Mutating a nanobody against a Gemmiger AraC-family regulator

The target is an AraC-family transcriptional regulator from Gemmiger, possibly a single domain of it: MPTSFTSARITSAVCSKKTINLSLIEYINGVRIKAAQNMIEKTNESISSVAEKTGFMTSAHFRRVFKDATGLSPQQYRQYFKRVNKPEK

The starting nanobody, numbered sequentially rather than by an antibody scheme: QVQLQESGGGLVQAGGSLRLSCAASAANTDNFYWGWYRQAPGKERAAAAAAGPYGPGAAADSVKGRFTISRDNAKNTVYLQMNSLKPEDTAVYYCAARRWSRGSPEYWGQGTQVTVSS

Computed backbone of the complex, before any changes:
């Protein structure tokens, strides 16, 4: 069965018949960013590996989309998550 | 189409705090990328803070630790909490918004004056 990434990829292919639907692109990128956040939160994978495994063609594009989505670079997000989820008291 | 209205500006003494608000006329802002920008006299407009829909946002390095952006999707509103204000923070502050995954169009407010006296 397809994963969430595979489902996003299939959805993208189905919607290529006409002018790009900006709402669909936004949805697909949202799915990808949520997957990336989960991977950053749960693993120590490099940012480049996260970009590749979540379906982004380049790390540069991933970093821009990620910052637009979250307000933080992927590295800043990783640091933020560590502080929020492992407070000193 | 979308109108943005800033509020909360004014005169404050150095060391004080202000909270700016920006409300959108949109029915739904869940997917907005919000920005706060400022323009001091004789300077170019510069980003002060930004927030997208999936994270906490960030303030610019020049105001890091003093300014915090936050959003309330239920009220279609973004905030800028400004603490430990300095005279150099004196500027017109602008709210801006766009769909987070799109480069344009971008919507701008009219601006609100913040003046920090010594």
């Amino acid at each position: 069965m397809p994963t969430s990434f595979t489902s996003a990829r299939i959805t993208s292919a189905v919607c290529s018949k006409k002018t790009i639907n900006l709402s669909l692109i936004e949805y697909i990128n949202g799915v990808r960013i949520k997957a990336a956040q989960n991977m950053i939160e749960k693993t120590n994978e490099s940012i480049s590996s996260v970009a590749e495994k979540t379906g982004f063609m380049t790390s540069a594009h991933f970093r821009r989309v990620f910052k637009d989505a979250t307000g933080l670079s992927p590295q800043q997000y990783r640091q933020y998550f560590k502080r929020v989820n492992k407070p000193e008291k | 189409q979308v109108q943005l209205q800033e509020s909360g500006g004014g005169l404050v003494q150095a060391g004080g705090s202000l909270r700016l608000s920006c409300a959108a006329s949109a029915a739904n802002t869940d997917n907005f990328y919000w920005g706060w920008y400022r323009q001091a006299p004789g300077k170019e407009r510069a980003a002060a803070a930004a927030a997208g829909p999936y994270g906490p946002g960030a303030a610019a390095d020049s105001v890091k630790g003093r300014f915090t952006i936050s959003r309330d999707n239920a009220k279609n509103t973004v905030y800028l909490q400004m603490n430990s204000l300095k005279p150099e923070d004196t500027a017109v502050y602008y709210c801006a918004a766009r769909r987070w995954s799109r480069g344009s169009p971008e919507y701008w407010g009219q601006g609100t004056q913040v003046t920090v006296s010594s």

All structures and changes in binding here are computed predictions, not measurements.

Does changing the binder's Tyr54 to Arg and Ser101 to Ala do anything to binding at all? Result: Yes, it is predicted to weaken it greatly. Tyr54, in CDR2, rests against the target's Gly30, Lys34 and Ala69, and its backbone hydrogen-bonds to Gln37 and Ala69. Ser101, in CDR3, hydrogen-bonds to the target's Glu26. The variant has no reliable modelled pose. Losing the ring or the hydroxyl could be responsible, and the starting design stays the running best.

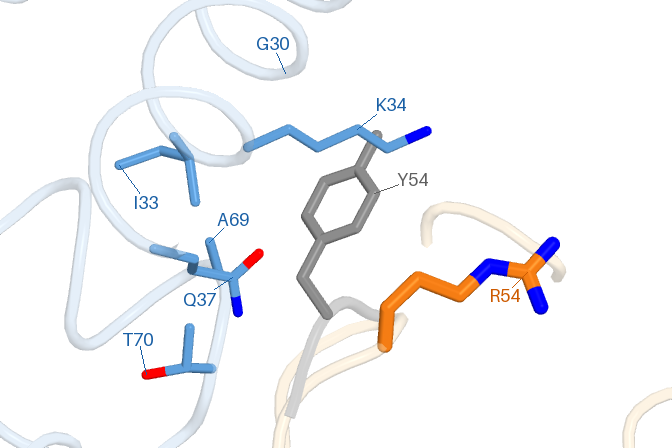
Tyr54 to Arg, overlaid on the earlier pose near the target's Gly30, Lys34 and Ala69, with the old side chain gray, the new one orange and target residues blue. The close-ups each come from a single predicted structure, whose polar contacts are dashed; the text goes by what most predictions agree on, which may be fewer bonds.

Should the binder's Gly103 to Pro be considered a gain-of-binding mutation? Result: No, it loses predicted binding. This CDR3 glycine has no consistent contact with the target, and the variant's placement is uncertain, so contacts do not explain the loss. Proline may restrict a backbone shape the loop needs.

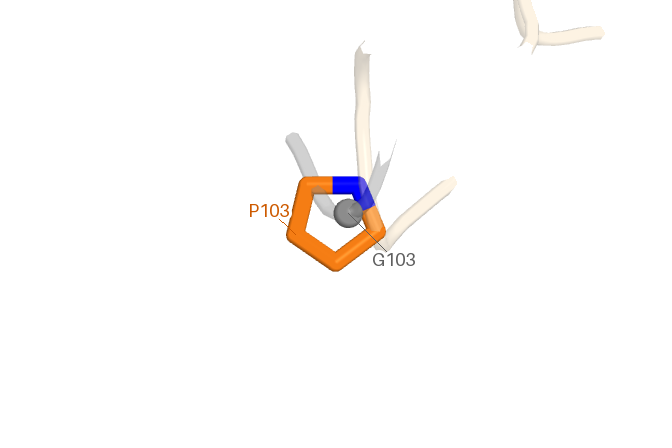
Gly103 to Pro, with no target residue near enough to draw.

Is the variant with the binder's Tyr54 changed to Asp worse at binding than the running best? Result: Yes, it is predicted to be far worse. No dependable pose emerges. A short, charged aspartate probably cannot cover the helical surface around the target's Gly30 and Ala69 as the ring does, even with Lys34 nearby to offer an opposite charge.

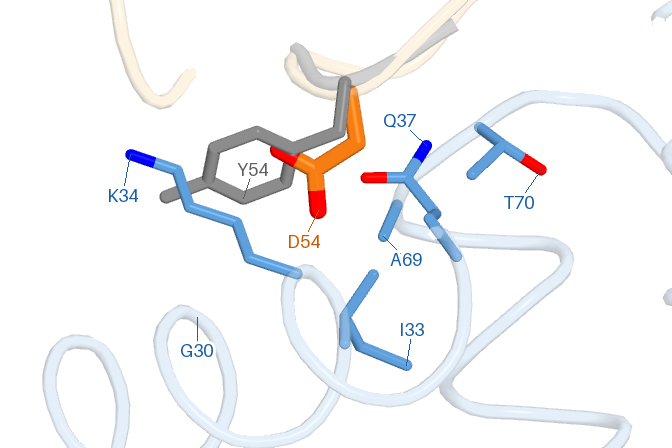
Tyr54 to Asp, overlaid on the earlier pose near the target's Gly30, Lys34 and Ala69.

Does changing the binder's Gly52 to Glu and Arg102 to Lys affect binding? Result: Yes, predicted binding falls sharply. Gly52, in CDR2, only grazes the target from Asp68 to Gly71, while Arg102, in CDR3, brushes Leu22. The new arrangement is unresolved. An acid near the target's Asp68 and backbone carbonyls may be unfavorable, though the lysine could also contribute.

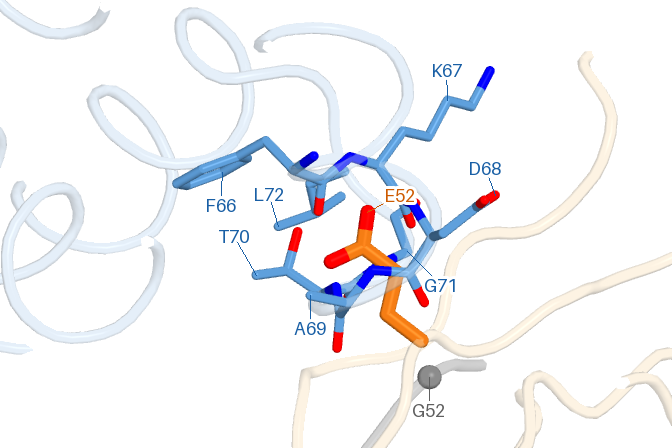
Gly52 to Glu, overlaid on the earlier pose beside target residues Phe66 to Leu72.

Should the binder's Arg99 to Ile count as a gain-of-binding mutation? Result: No, it is expected to lose binding. Arg99, in CDR3, forms a salt bridge with the target's Glu26. The variant cannot be placed with confidence, but isoleucine has no charge to pair with that acid, which likely accounts for the loss.

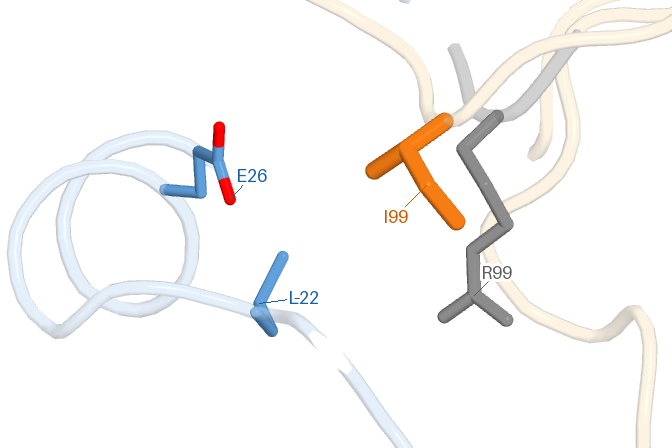
Arg99 to Ile, with the target's Leu22 and Glu26.

Is the variant with the binder's Tyr54 changed to Trp and Trp100 to Leu worse at binding than the running best? Result: Yes, it is computed to be worse. Trp100, in CDR3, bridges target helices, touching Glu26, Asn29 and Gly30 on one side and Val65, Asp68 and Ala69 on the other. No trustworthy pose is found. Leucine may underfill that space, or tryptophan may fit Tyr54's site poorly.

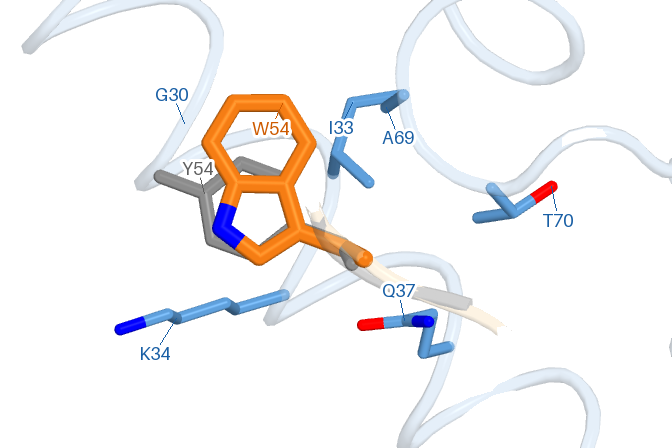
Tyr54 to Trp, overlaid on the earlier pose near the target's Gly30, Ile33 and Lys34.

Does the binder's Asn31 to Asp do anything to binding? Result: Yes, it weakens predicted binding severely. Asn31, in CDR1, lies against the target's Glu26 and hydrogen-bonds to it. The variant's pose is unclear, but aspartate keeps the size while replacing a hydrogen-bond donor with negative charge, so repulsion from Glu26 is a plausible cause.

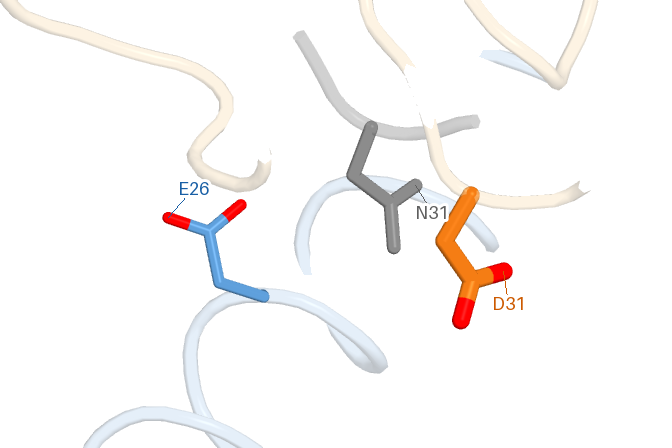
Asn31 to Asp, with the target's Glu26.

Should the binder's Gly55 to Asn be considered a gain-of-binding mutation? Result: No, it brings a large predicted loss. Gly55, in CDR2, makes only glancing contact with the target's Ala69 and Thr70, and the variant finds no convincing pose. The loop may need glycine's backbone freedom, or lack room for a side chain here.

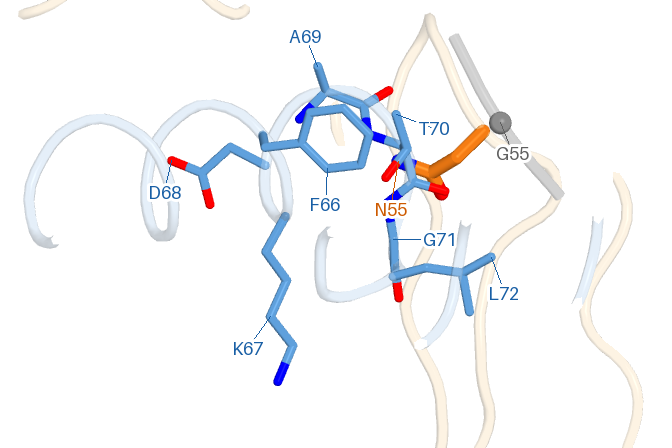
Gly55 to Asn, overlaid on the earlier pose beside target residues Phe66 to Leu72.

Is the variant with the binder's Tyr33 changed to Arg worse at binding than the running best? Result: No, it is predicted to be better. Tyr33, in CDR1, simply leans on the target's Asp68. Arginine keeps that contact and adds a salt bridge, so charge pairing probably explains the gain. This variant becomes the running best, and Arg33 carries forward.

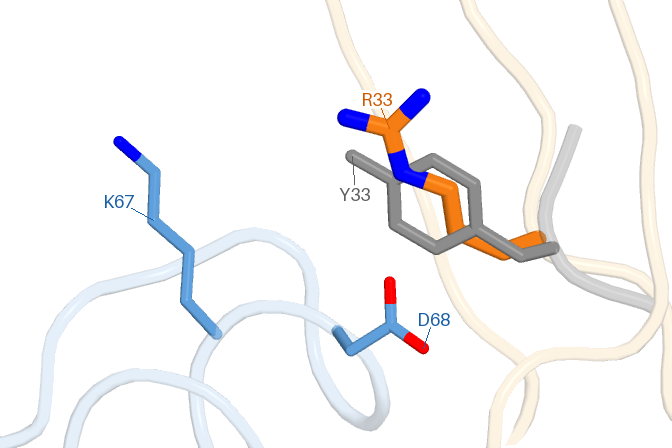
Tyr33 to Arg, with the target's Lys67 and Asp68.

Does the binder's Pro53 to Glu change binding at all? Result: Yes, modelled binding becomes much weaker. Pro53, in CDR2, sits against the target's Ala69. With glutamate, the pose is no longer well defined. The mutation puts charge against a nonpolar residue and loosens the loop, and either could be costly.

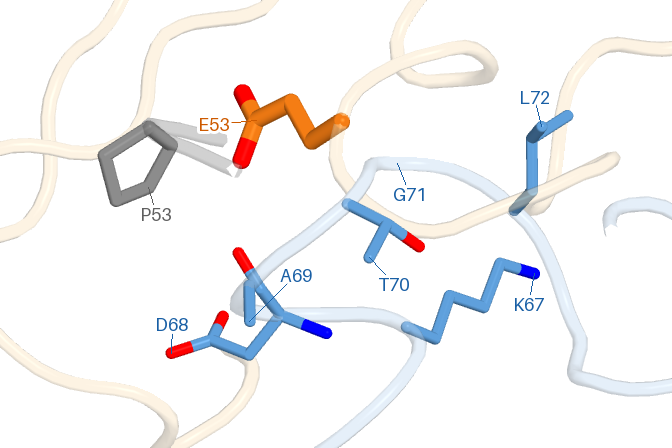
Pro53 to Glu, overlaid on the earlier pose beside target residues Lys67 to Leu72.

Should changing the binder's Pro53 to Asn and Tyr54 to Leu count as a gain of binding? Result: No, the predicted loss is large. Both original residues touch the target's Ala69, and in the running best Tyr54 also reaches Ile33. The variant has no credible pose. Removing both rings may undo a close fit, though their separate shares are unknown.

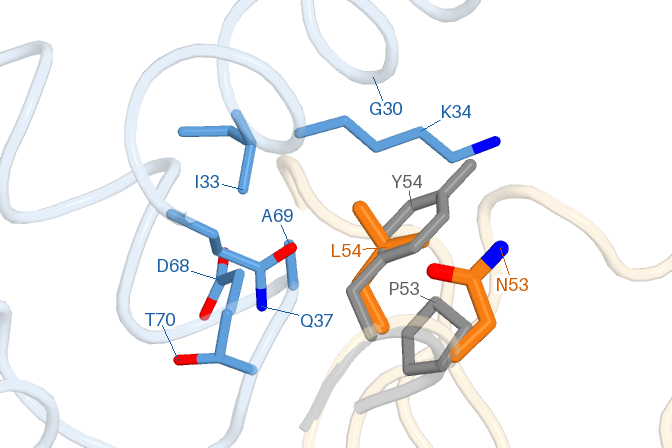
Pro53 to Asn and Tyr54 to Leu, with the target's Ile33, Lys34 and Ala69.

Is the variant with the binder's Gly52 and Gly55 both changed to Arg worse at binding than the running best? Result: Yes, far worse in the prediction. Both glycines skim the target's Ala69 and Thr70, and the variant's position is undetermined. Long, charged side chains may be hard to accommodate there, although losing Gly55 could be enough, as the earlier asparagine suggests.

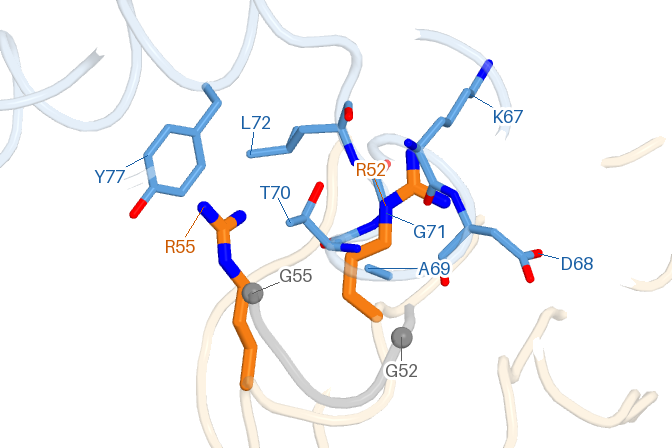
Gly52 to Arg and Gly55 to Arg, overlaid on the earlier pose beside target residues Lys67 to Leu72.

Does changing the binder's Gly55 to Asp and Ser101 to Pro do anything to binding? Result: Yes, it is expected to weaken it markedly. In the running best, Gly55 lightly meets the target's Ala69 and Thr70, and Ser101 rests on Glu26. No firm pose results. Replacing Gly55 is again suspect, but proline could also distort CDR3.

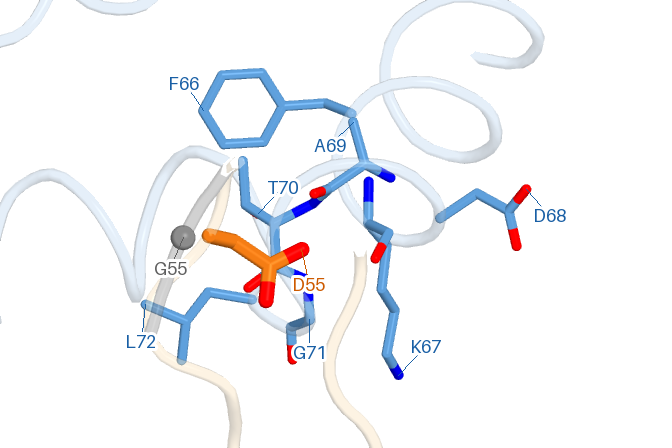
Gly55 to Asp, overlaid on the earlier pose beside target residues Phe66 to Leu72.

Should the binder's Gly52 to Val be considered a gain-of-binding mutation? Result: No, computed binding drops steeply. Glycine's faint contacts with the target's Asp68 to Gly71 say little about why, and the variant's pose is unreliable. Valine branches right beside the backbone, which may crowd this spot or strain the loop.

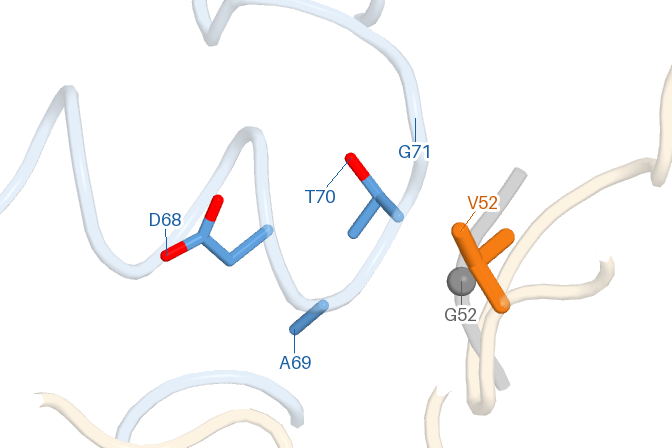
Gly52 to Val, with target residues Asp68 to Gly71.

Is the variant with the binder's Gly52 changed to Tyr and Arg102 to Gln worse at binding than the running best? Result: No, predicted binding is better. Tyr52 lies against the target's Ala69, Thr70 and Gly71, where a helix gives way to a loop and glycine hardly made contact. Gln102 gives up arginine's contact with the target's Leu22. Elsewhere, the binder's Arg99 settles against Glu26, while Arg33 and Arg98 lose their salt bridges to Asp68 and Gly57 loses its backbone hydrogen bond to Thr70. A flat ring may suit this surface well enough to offset those losses, but neither mutation is tested alone. Both join the running best.

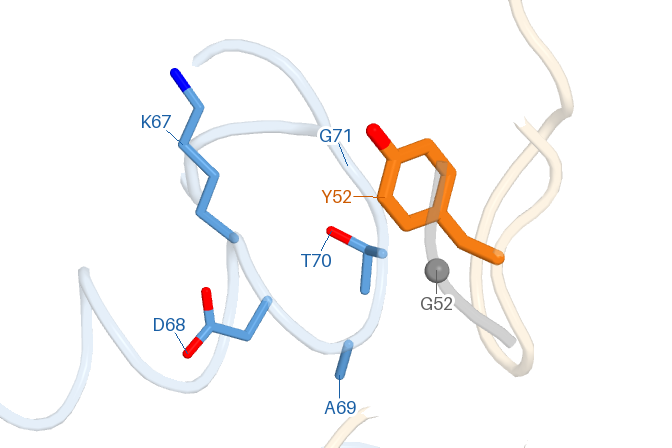
Gly52 to Tyr, with target residues Lys67 to Gly71.

Does changing the binder's Asn31 to Gln and Ser101 to Val affect binding at all? Result: Yes, it is predicted to strengthen it. Both positions lose hydrogen bonds to the target's Glu26 but stay in contact with it, and Val101 also reaches Ile25. The binder's Arg33 regains its salt bridge to Asp68, while Arg99 loses its recently added packing against Glu26. The new nonpolar contact and restored charge pair may outweigh the losses, though credit cannot be divided between the mutations. Both carry forward.

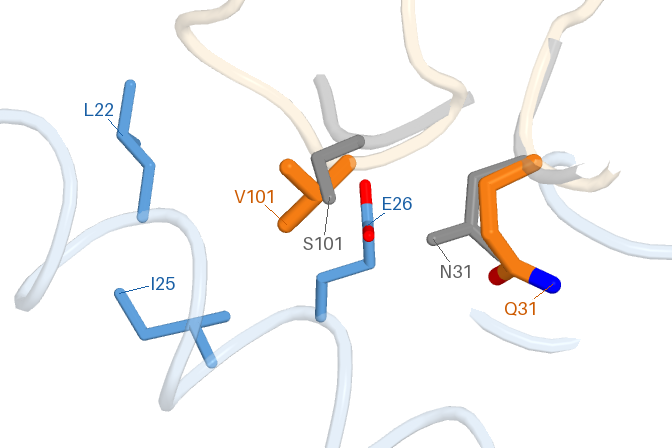
Asn31 to Gln and Ser101 to Val, with the target's Leu22, Ile25 and Glu26.

Should changing the binder's Tyr52 to Arg and Gly55 to Val count as a gain of binding? Result: No, it loses a great deal of predicted binding. The variant removes the ring covering the target's Ala69 to Gly71, along with the glycine beside Ala69 and Thr70, and cannot be positioned reliably. Either loss could be the cause, and the running best stands.

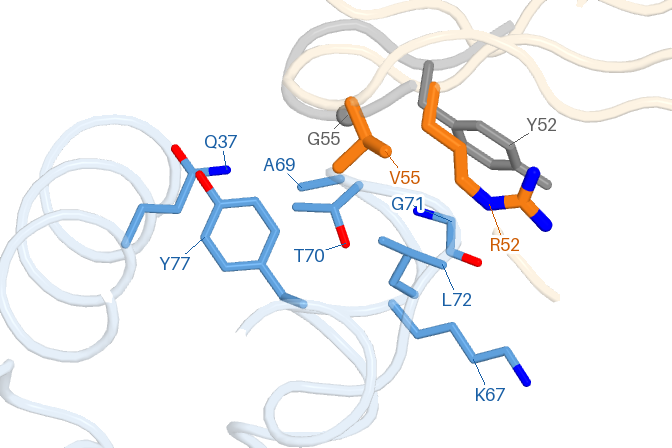
Tyr52 to Arg and Gly55 to Val, overlaid on the earlier pose near the target's Ala69, Thr70 and Gly71.

The overall best design carries Asn31 to Gln, Tyr33 to Arg, Gly52 to Tyr, Ser101 to Val and Arg102 to Gln. It has a confidently modelled interface and is predicted to bind far better than the start: QVQLQESGGGLVQAGGSLRLSCAASAANTDQFRWGWYRQAPGKERAAAAAAYPYGPGAAADSVKGRFTISRDNAKNTVYLQMNSLKPEDTAVYYCAARRWVQGSPEYWGQGTQVTVSS

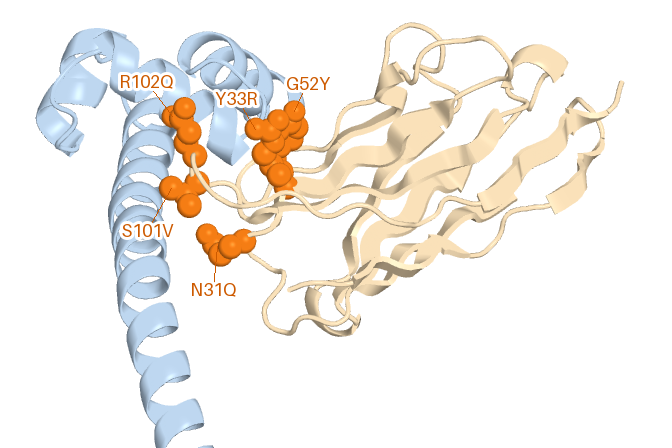
The final complex, with the target pale blue, the binder pale orange and the mutated side chains as orange spheres.

Against this target, the predictions favor positive charge opposite its acids: the binder's Arg99 at Glu26 and Arg33 at Asp68. They also favor rings across the helical surface, with the binder's Trp100 between the target's Asn29 and Val65, Tyr54 over Gly30, Ile33, Lys34 and Ala69, and Pro53 against Ala69. The binder's Pro56 touches Leu72 and Tyr80, though it is never varied. Tyrosine at binder position 52, covering Ala69 to Gly71, and neutral Gln31 and Val101 beside Glu26 also appear favorable, each supported only as part of a pair of mutations.

The predictions disfavor acids at binder positions 31, 53 and 54, valine at 52, proline at 103 and the removal of Arg99. Every variant that replaces the binder's Pro53, Tyr54 or Gly55 fares worse, as does every one with a charged residue at 52, although those all include a second mutation. The favored binder keeps that CDR2 core intact and adds contact around it.